# Stepwise substitution at the interface of a nanobody and a cytoplasmic protein from *Terriglobus albidus*

The target was a cytoplasmic protein from the bacterium *Terriglobus albidus*; the sequence used may be one domain of it. The binder was a nanobody of 118 residues. Both chains are numbered sequentially from their first residue, not by an antibody scheme.

Target sequence: MATSPVTAADPITCDPEHYTVEFENEKVRVLRIRYGPHEKSPMHSHPPLVGIFLTPHHSRHILANGEVLNMQGNAGDVQYLDSIQHAPENMSDEPFEVIAVELKS

Starting nanobody sequence: QVQLVQSGGGLVQAGGSLRLSCAASVRLDRNWILGWYRQAPGKQRELVADIQGGKEPWYADSGKGRFTISRDNAKNTVYLQMNRLKPEDTAVYYCHAISPANLAATAWGQGTQVTVSS

Here is the predicted structure of the unmutated complex.
């Protein structure tokens, strides 16, 4: 039986320039996420989350399994995202900003 | 599991058109991202276009203005209309489906050869 011995880094720790905590309680951790044009983040993980996009957005996410998830849309987009281990890149010439509600249970 | 069955493709002269089709074995809701990738000999697989319900399609620069992706939800099918084909478009084209809500569940079509002669 193969297990994954690697726990991906928490973005608050490995990438505090892009990820900050708005608030946290026993049910959720809410992050404010901001990337400048073409900025990248190292591989990190989130539990399942709801993302609320405050800006237009176009990002490419390299997933731990080698797949690429391309996401794009407008301000006001709301997206449920499964548990993910990813390295995002802002593919746009404009910054983007997201509120992410991480679910604790 | 989701199975994707492709049709279309073949040999065409430069300047011609082809329409690729990809039918899913189960209903995929609007949240699924459906796309087309291609892989030319000796090159890495690259995303050509994708579409998600409620959003504008995305196109790679290489096909922008010439390619159109569309989705027929009633037929559970995604299409890639390729116009003004160039020899550089020669590749195996793959249909792909992924859901942000279930990232472990991905599916690839079997691939179809597109050959554009000069």
């Amino acid at each position: 039986m193969a297990t994954s011995p690697v726990t991906a880094a928490d973005p608050i720790t490995c990438d505090p320039e892009h990820y900050t905590v708005e608030f946290e309680n026993e049910k959720v951790r809410v992050l404010r996420i901001r990337y400048g044009p073409h900025e990248k983040s190292p591989m990190h993980s989130h539990p399942p989350l709801v993302g609320i996009f405050l800006t237009p957005h176009h990002s490419r996410h390299i997933l731990a399994n080698g797949e690429v998830l391309n996401m794009q849309g407008n301000a006001g987009d709301v997206q449920y995202l499964d548990s993910i281990q990813h390295a995002p890149e802002n593919m746009s010439d404009e910054p983007f900003e997201v509120i992410a509600v991480e679910l604790k249970s | 599991q989701v199975q994707l069955v492709q049709s279309g493709g073949g040999l065409v002269q430069a300047g011609g058109s082809l329409r690729l089709s990809c039918a899913a074995s189960v209903r995929l809701d609007r949240n699924w991202i459906l796309g087309w990738y291609r892989q030319a000999p000796g090159k890495q697989r690259e995303l050509v276009a994708d579409i998600q319900g409620g959003k504008e399609p995305w196109y790679a620069d290489s096909g922008k203005g010439r390619f159109t992706i569309s989705r027929d939800n009633a037929k559970n099918t995604v299409y890639l209309q390729m116009n003004r084909l160039k020899p550089e478009d020669t590749a195996v084209y793959y249909c792909h489906a992924i859901s942000p809500a279930n990232l472990a569940a991905t599916a690839w079509g079997q691939g179809t050869q597109v050959t554009v002669s000069s």

The site lay mostly on target strands, with Asp82 and Ser83 in a loop. It mixed polar side chains (His58, Asn70, Gln72, Gln79), acidic ones (Glu67, Asp77, Asp82) and hydrophobic ones (Leu69, Leu81, Ile84).

In the starting design, CDR2 covered the polar part: Lys55 formed a salt bridge with target Asp77, and Trp58 packed against His58 and Gln72. CDR3 supplied Ile98 against Leu69, Ala101 against Tyr80, and Leu103 against Asp82 and Ile84.

Structures and outcomes alike were computed; nothing here was measured, and whether any design binds is unknown. Each step was compared with the working design, which was replaced only when a variant ranked higher.

## 1. E56N + W58D

Both substitutions were in CDR2. Glu56 made a hydrogen bond to target Gln72 through its backbone, while the Trp58 side chain lay against His58 and Gln72. The pair was favored by the calculation and became the working design. Asn56 kept the backbone hydrogen bond. Asp58 formed hydrogen bonds to His58 and Gln72 and packed against His58 and Asn70. Nearby, binder Tyr37 gained a hydrogen bond to the backbone of Val68, and Asp50 gained one to Asn70. A small acidic side chain probably suited this polar patch better than a large aromatic one, although the two substitutions were not separated.

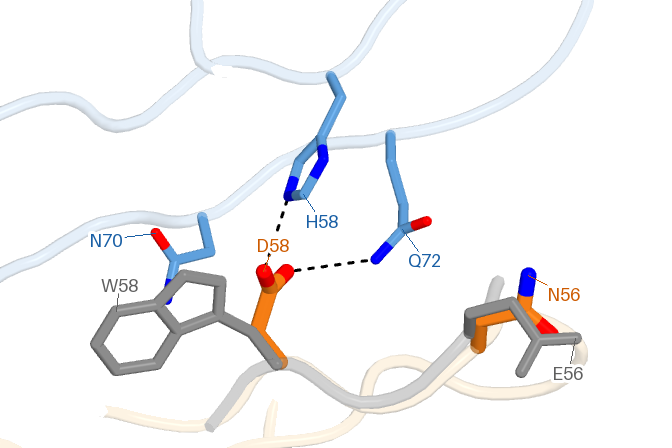
Close-up of E56N + W58D with target residues His58, Asn70 and Gln72; the old side chains are gray, the new ones orange and the target's residues blue, with the old binder laid onto the new pose. In every panel, a dashed line is a polar contact in that particular model; the discussion ignores those that don't recur across predictions.

## 2. N102A

Asn102, in CDR3, made only slight contact with target Asp82. Replacing it with alanine left predicted binding about the same, and the working design was unchanged. Ala102 touched Asp82 just as lightly. The likely reason is that the asparagine side chain had contributed little to begin with.

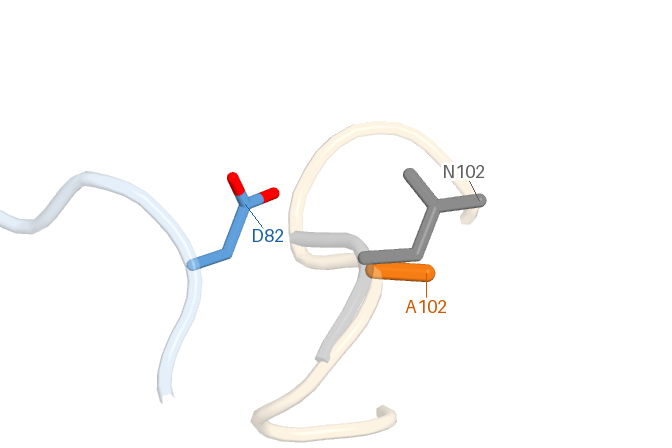
Close-up of N102A with target residue Asp82.

## 3. I33W

Ile33, in CDR1, grazed target Leu69 and Asn70. Tryptophan brought a much larger aromatic surface to the same place. The calculation ranked the variant level with the working design, which was retained. Trp33 packed against Leu69, Gln79 and Leu81 and formed a hydrogen bond to the backbone of Asn70. In exchange, Asn31 lost its hydrogen bond to Gln79, and Pro100 lost its packing on Leu69 and Gln79. The gains and losses may have cancelled.

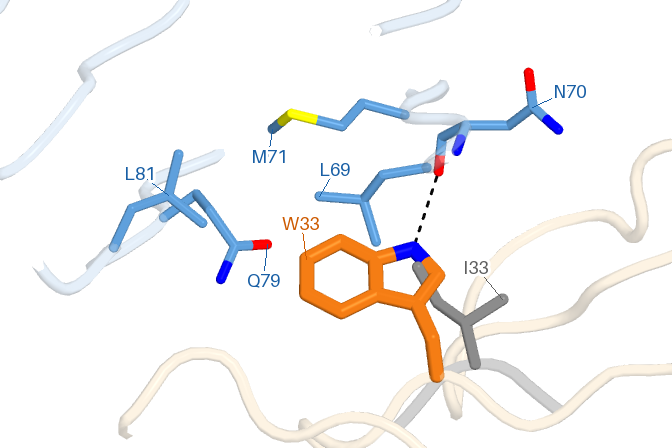
Close-up of I33W with target residues Leu69, Asn70, Met71, Gln79 and Leu81.

## 4. G53S

Gly53 sat in CDR2 without a lasting contact to the target. Serine added a small polar side chain. The variant ranked higher, and G53S was carried forward. Ser53 did not reach the target either. Its neighbor Lys55 now packed against Gln72, while Asn31 no longer formed its hydrogen bond to Gln79. These modest changes do not clearly explain the gain.

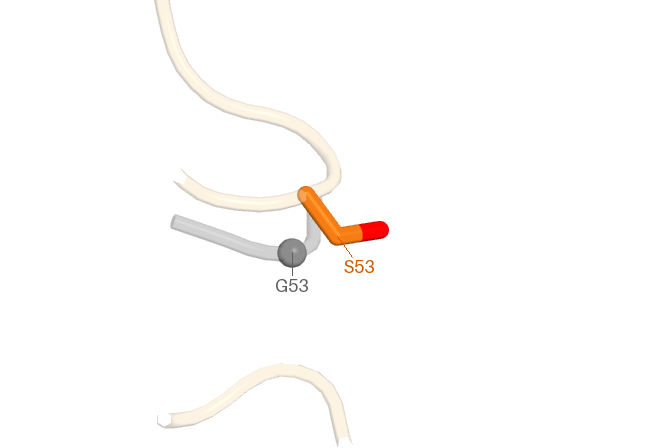
Close-up of G53S, where no target residue is close enough to be drawn.

## 5. A101V

Ala101, in CDR3, lay lightly against target Gln79, Tyr80 and Asp82. Valine is bulkier and equally nonpolar. Predicted binding was weaker, so the working design stayed as it was. The binder shifted on the target, and Val101 formed a backbone-to-backbone hydrogen bond with Tyr80. Elsewhere, Arg45 gained a salt bridge with Glu67, but Lys55 lost its hydrogen bond to the backbone of Gln72, and His96 lost its hydrogen bond to Glu67. The extra bulk probably fitted poorly in this close-packed spot.

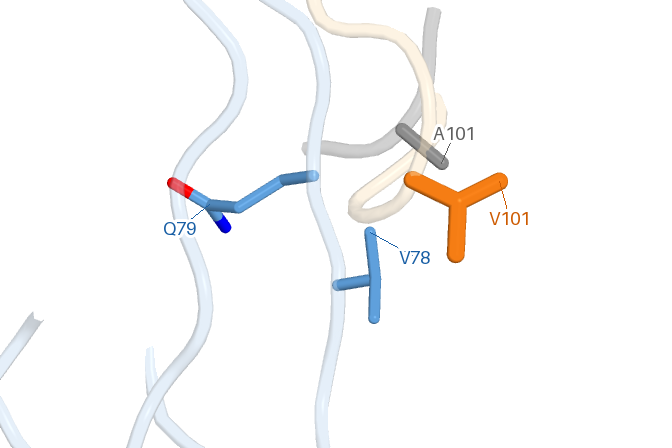
Close-up of A101V with target residues Val78 and Gln79, the old binder laid onto the new pose.

## 6. I98R + A104N

Both positions were in CDR3. Ile98 packed against target Leu69, and Ala104 lightly touched Asp82. The double substitution was strongly disfavored by the calculation and was not kept. The model gave no reliable placement for the variant, so its new contacts cannot be read. Putting a charged arginine where isoleucine had met a leucine is a plausible cause, but the part played by A104N is unknown.

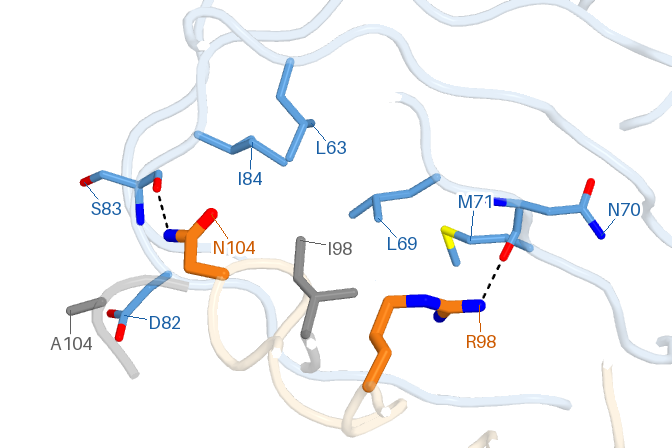
Close-up of I98R + A104N with target residues Leu63, Leu69, Asn70, Met71, Asp82, Ser83 and Ile84.

## 7. S99N + N102A

This step paired a new CDR3 substitution with one already tried alone. Ser99 had no lasting contact with the target, and Asn102 still only brushed Asp82. Together they ranked higher than the working design and replaced it. Asn99 made no lasting contact, and Ala102 touched Asp82 as faintly as before. Because N102A alone had changed little in an earlier background, S99N may account for much of the gain, but it was not tested by itself. The contacts offer no explanation.

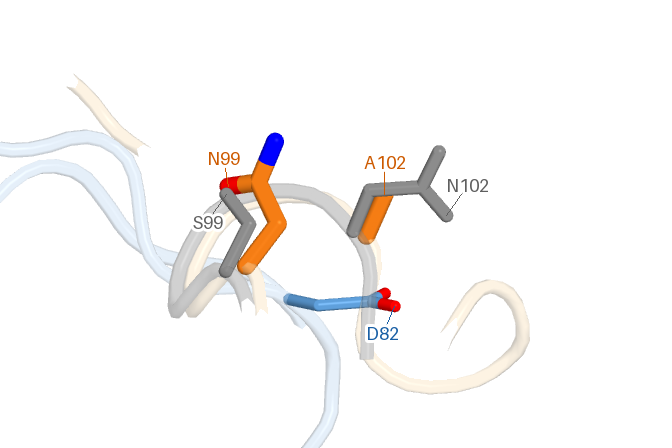
Close-up of S99N + N102A with target residue Asp82.

## 8. D58Y + I98V

Asp58 held hydrogen bonds to target His58 and Gln72, and Ile98 packed against Leu69. Tyrosine returned an aromatic ring to position 58, while valine slightly shortened the side chain at 98. Predicted binding was far weaker, and the working design was kept. Tyr58 packed against His58 and Gln72 without those hydrogen bonds, and Val98 still packed against Leu69. Tyr37 also lost its hydrogen bond to the backbone of Val68. Loss of the polar contacts made by Asp58 is a likely contributor, though I98V may have added to the decline.

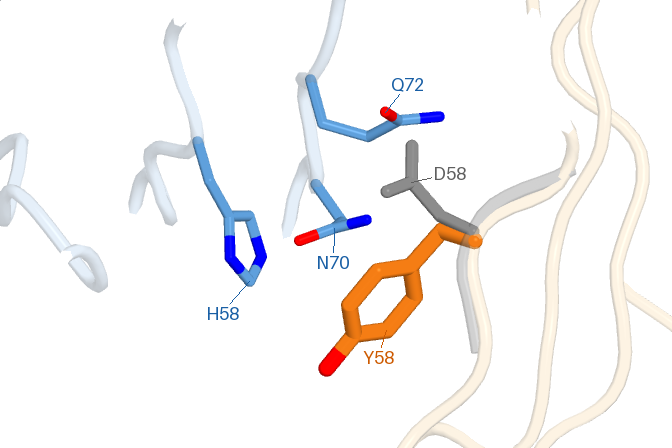
Close-up of D58Y with target residues His58, Asn70 and Gln72, the old binder laid onto the new pose.

## 9. I33D + A101S

Ile33 grazed target Leu69 and Asn70, and Ala101 packed against Tyr80. Both replacements were more polar, and aspartate also brought a negative charge. The variant ranked far lower and was set aside. Its placement was too uncertain for new contacts to be described. A charge beside Leu69 may have been unfavorable, but the two effects cannot be divided.

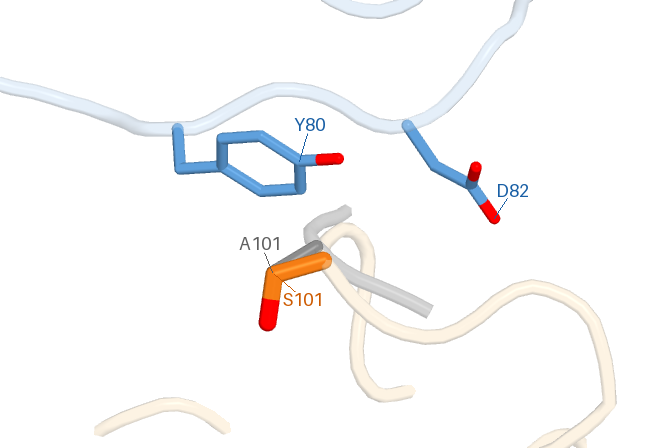
Close-up of A101S with target residues Tyr80 and Asp82, the variant laid onto the earlier design's pose.

## 10. L103H + T106I

Leu103 packed against target Asp82 and Ile84 and made a backbone hydrogen bond to Asp82. Thr106 only skimmed Glu67. The pair was heavily disfavored, leaving the working design in place. His103 kept the backbone hydrogen bond and the packing on Asp82 but lost Ile84, while Ile106 packed against Glu67. Contacts from Leu47, Asp50 and Lys55 also weakened. The more polar histidine was probably a poorer partner for Ile84, although T106I could have contributed.

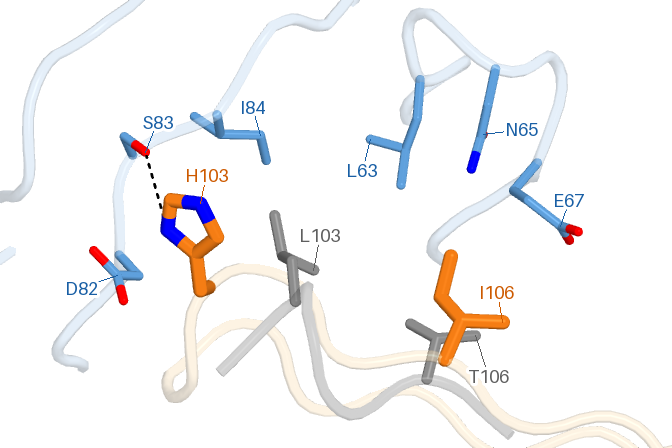
Close-up of L103H + T106I with target residues Leu63, Asn65, Glu67, Asp82, Ser83 and Ile84.

## 11. I33Y + Y59L

Ile33 lay loosely by target Leu69 and Asn70, and Tyr59, in CDR2, just reached Arg60. Predicted binding was weaker with both replaced, and neither substitution was adopted. Tyr33 packed against Leu69 and Met71, but Leu59 had no lasting contact, and Lys55 lost its packing on Gln72. The larger ring at position 33 evidently did not make up for the changes elsewhere; which substitution did the harm is unresolved.

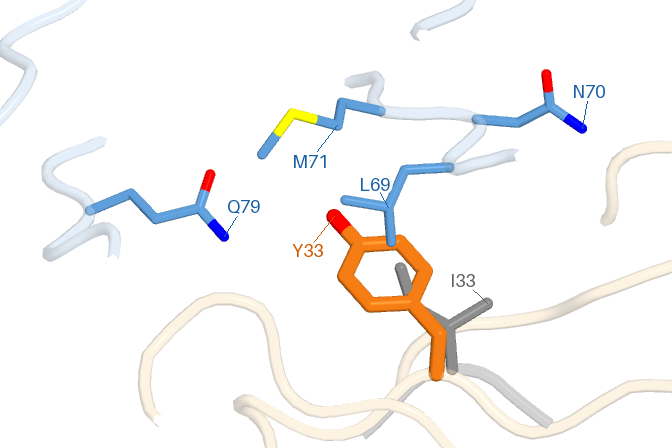
Close-up of I33Y with target residues Leu69, Asn70, Met71 and Gln79.

## 12. A102N + T106G

Ala102 touched target Asp82 faintly, and Thr106 did the same with Glu67. Asparagine restored the earlier residue at 102, and glycine removed the side chain at 106. The calculation found little difference, so the working design did not change. Asn102 still brushed Asp82, and Gly106 had no lasting contact. Both side chains probably mattered little to the predicted interface.

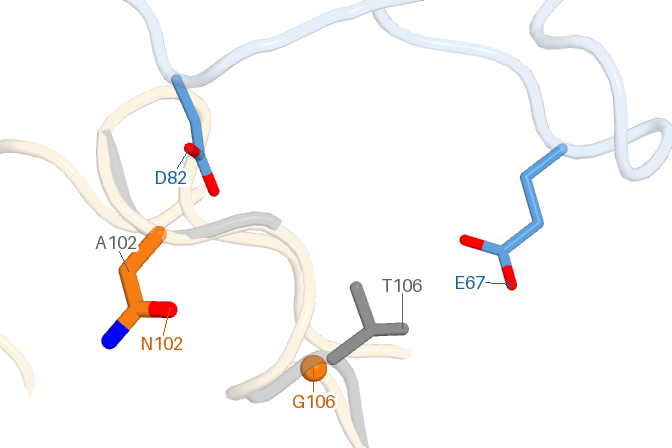
Close-up of A102N + T106G with target residues Glu67 and Asp82.

## 13. N56T + A102Y

Asn56 met target Gln72 through a backbone hydrogen bond, and Ala102 lay at the edge of Asp82. The variant ranked about equal to the working design, which was retained. Thr56 kept the backbone hydrogen bond, and even the large Tyr102 made only slight contact with Asp82. Asp58 lost its hydrogen bond to Gln72. Position 56 may tolerate different side chains because its main contact comes from the backbone.

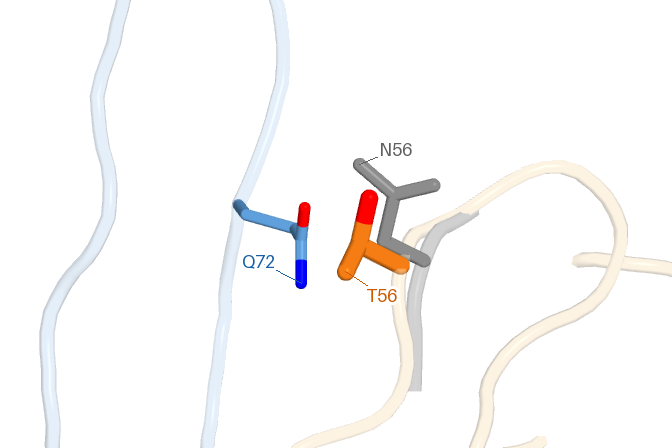
Close-up of N56T with target residue Gln72.

## 14. D50E

Asp50, in CDR2, formed a hydrogen bond to target Asn70 and packed against it. Glutamate kept the negative charge on a longer side chain. This single substitution was strongly disfavored by the calculation and was not carried forward. Glu50 retained both contacts with Asn70, but Tyr37 and Leu47 lost theirs with Val68, and Lys55 lost its packing on Gln72. The added length may have disturbed these neighbors.

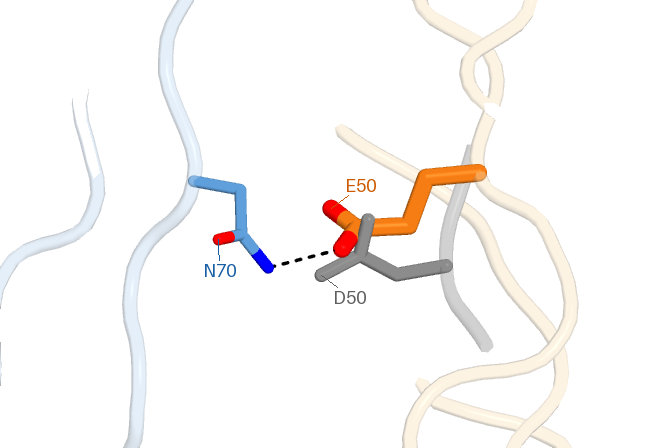
Close-up of D50E with target residue Asn70.

## 15. I33L + L103I

Ile33 grazed target Leu69 and Asn70, while Leu103 packed against Asp82 and Ile84. Each residue was exchanged for its isomer, so size and polarity barely changed. Predicted binding was nevertheless far weaker, and the working design stood. Leu33 packed more firmly against Leu69 and Asn70. Ile103 kept its backbone hydrogen bond and packing on Asp82 but lost Ile84. The altered side-chain shape at 103 may be responsible, though I33L was not tested separately.

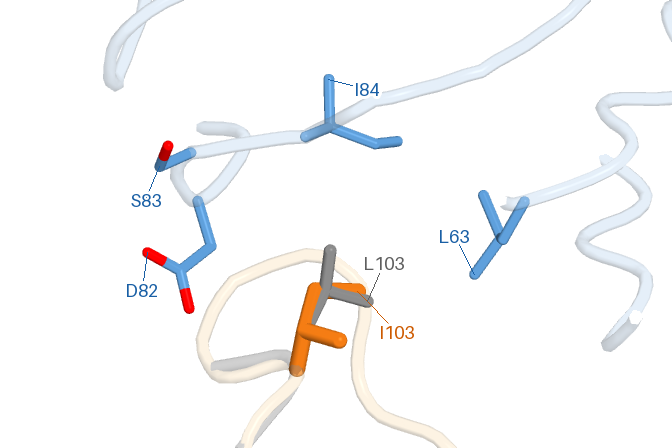
Close-up of L103I with target residues Leu63, Asp82, Ser83 and Ile84.

## 16. N31G + D50N

Asn31 lightly touched target Gln79, and Asp50 held its hydrogen bond and packing with Asn70. The combination ranked far lower, and the working design was again retained. Gly31 made no lasting contact, and Asn50 barely reached Asn70. Asp58 also lost its hydrogen bond to Gln72, while Trp108 gained one to Glu67. Removing the negative charge at position 50 probably weakened the polar contacts, but N31G may have contributed.

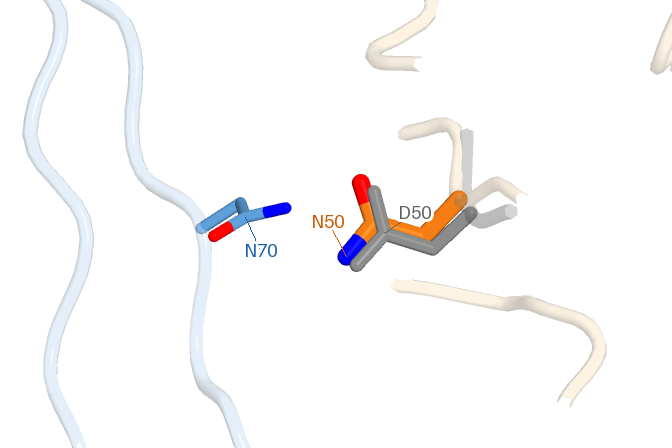
Close-up of D50N with target residue Asn70.

## The final design

The overall best was the working design from step 7, carrying G53S, E56N, W58D, S99N and N102A. It ranked far higher than the starting design, with a confidently predicted interface.

Final nanobody sequence: QVQLVQSGGGLVQAGGSLRLSCAASVRLDRNWILGWYRQAPGKQRELVADIQSGKNPDYADSGKGRFTISRDNAKNTVYLQMNRLKPEDTAVYYCHAINPAALAATAWGQGTQVTVSS

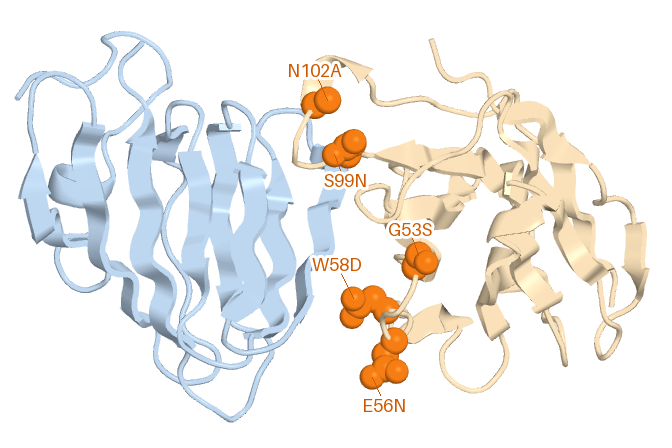
The whole final complex, with the target pale blue, the binder pale orange and the side chains that differ from the start shown as orange spheres.

## What this target favors in a binder

The predictions favor a polar CDR2 against target His58, Asn70 and Gln72. Asp50 was the most sensitive position there: the longer glutamate was strongly disfavored alone, and uncharged asparagine fared as badly alongside N31G. Aspartate also looks preferable to an aromatic residue at 58, though both tests there included a second substitution. Lys55, never varied, supplied a salt bridge to Asp77. Position 56 appears tolerant while its backbone hydrogen bond to Gln72 remains.

In CDR3, the predictions favor a hydrophobic residue at 98 against Leu69, leucine at 103 against Ile84, and a small alanine at 101 near Tyr80. Only the case against valine at 101 rests on a single substitution; the evidence at 98 and 103 comes from pairs. Positions 102 and 106 contributed little, and polishing such faint contacts seems unrewarding.

At position 33, larger side chains added contacts without improving the predicted ranking, so isoleucine remains the sensible choice. The gains with G53S and with the pair containing S99N came without direct contacts from the new residues, and their cause remains open. The main things to avoid are charge facing Leu69, extra bulk at 101, and changes to the length or charge of Asp50.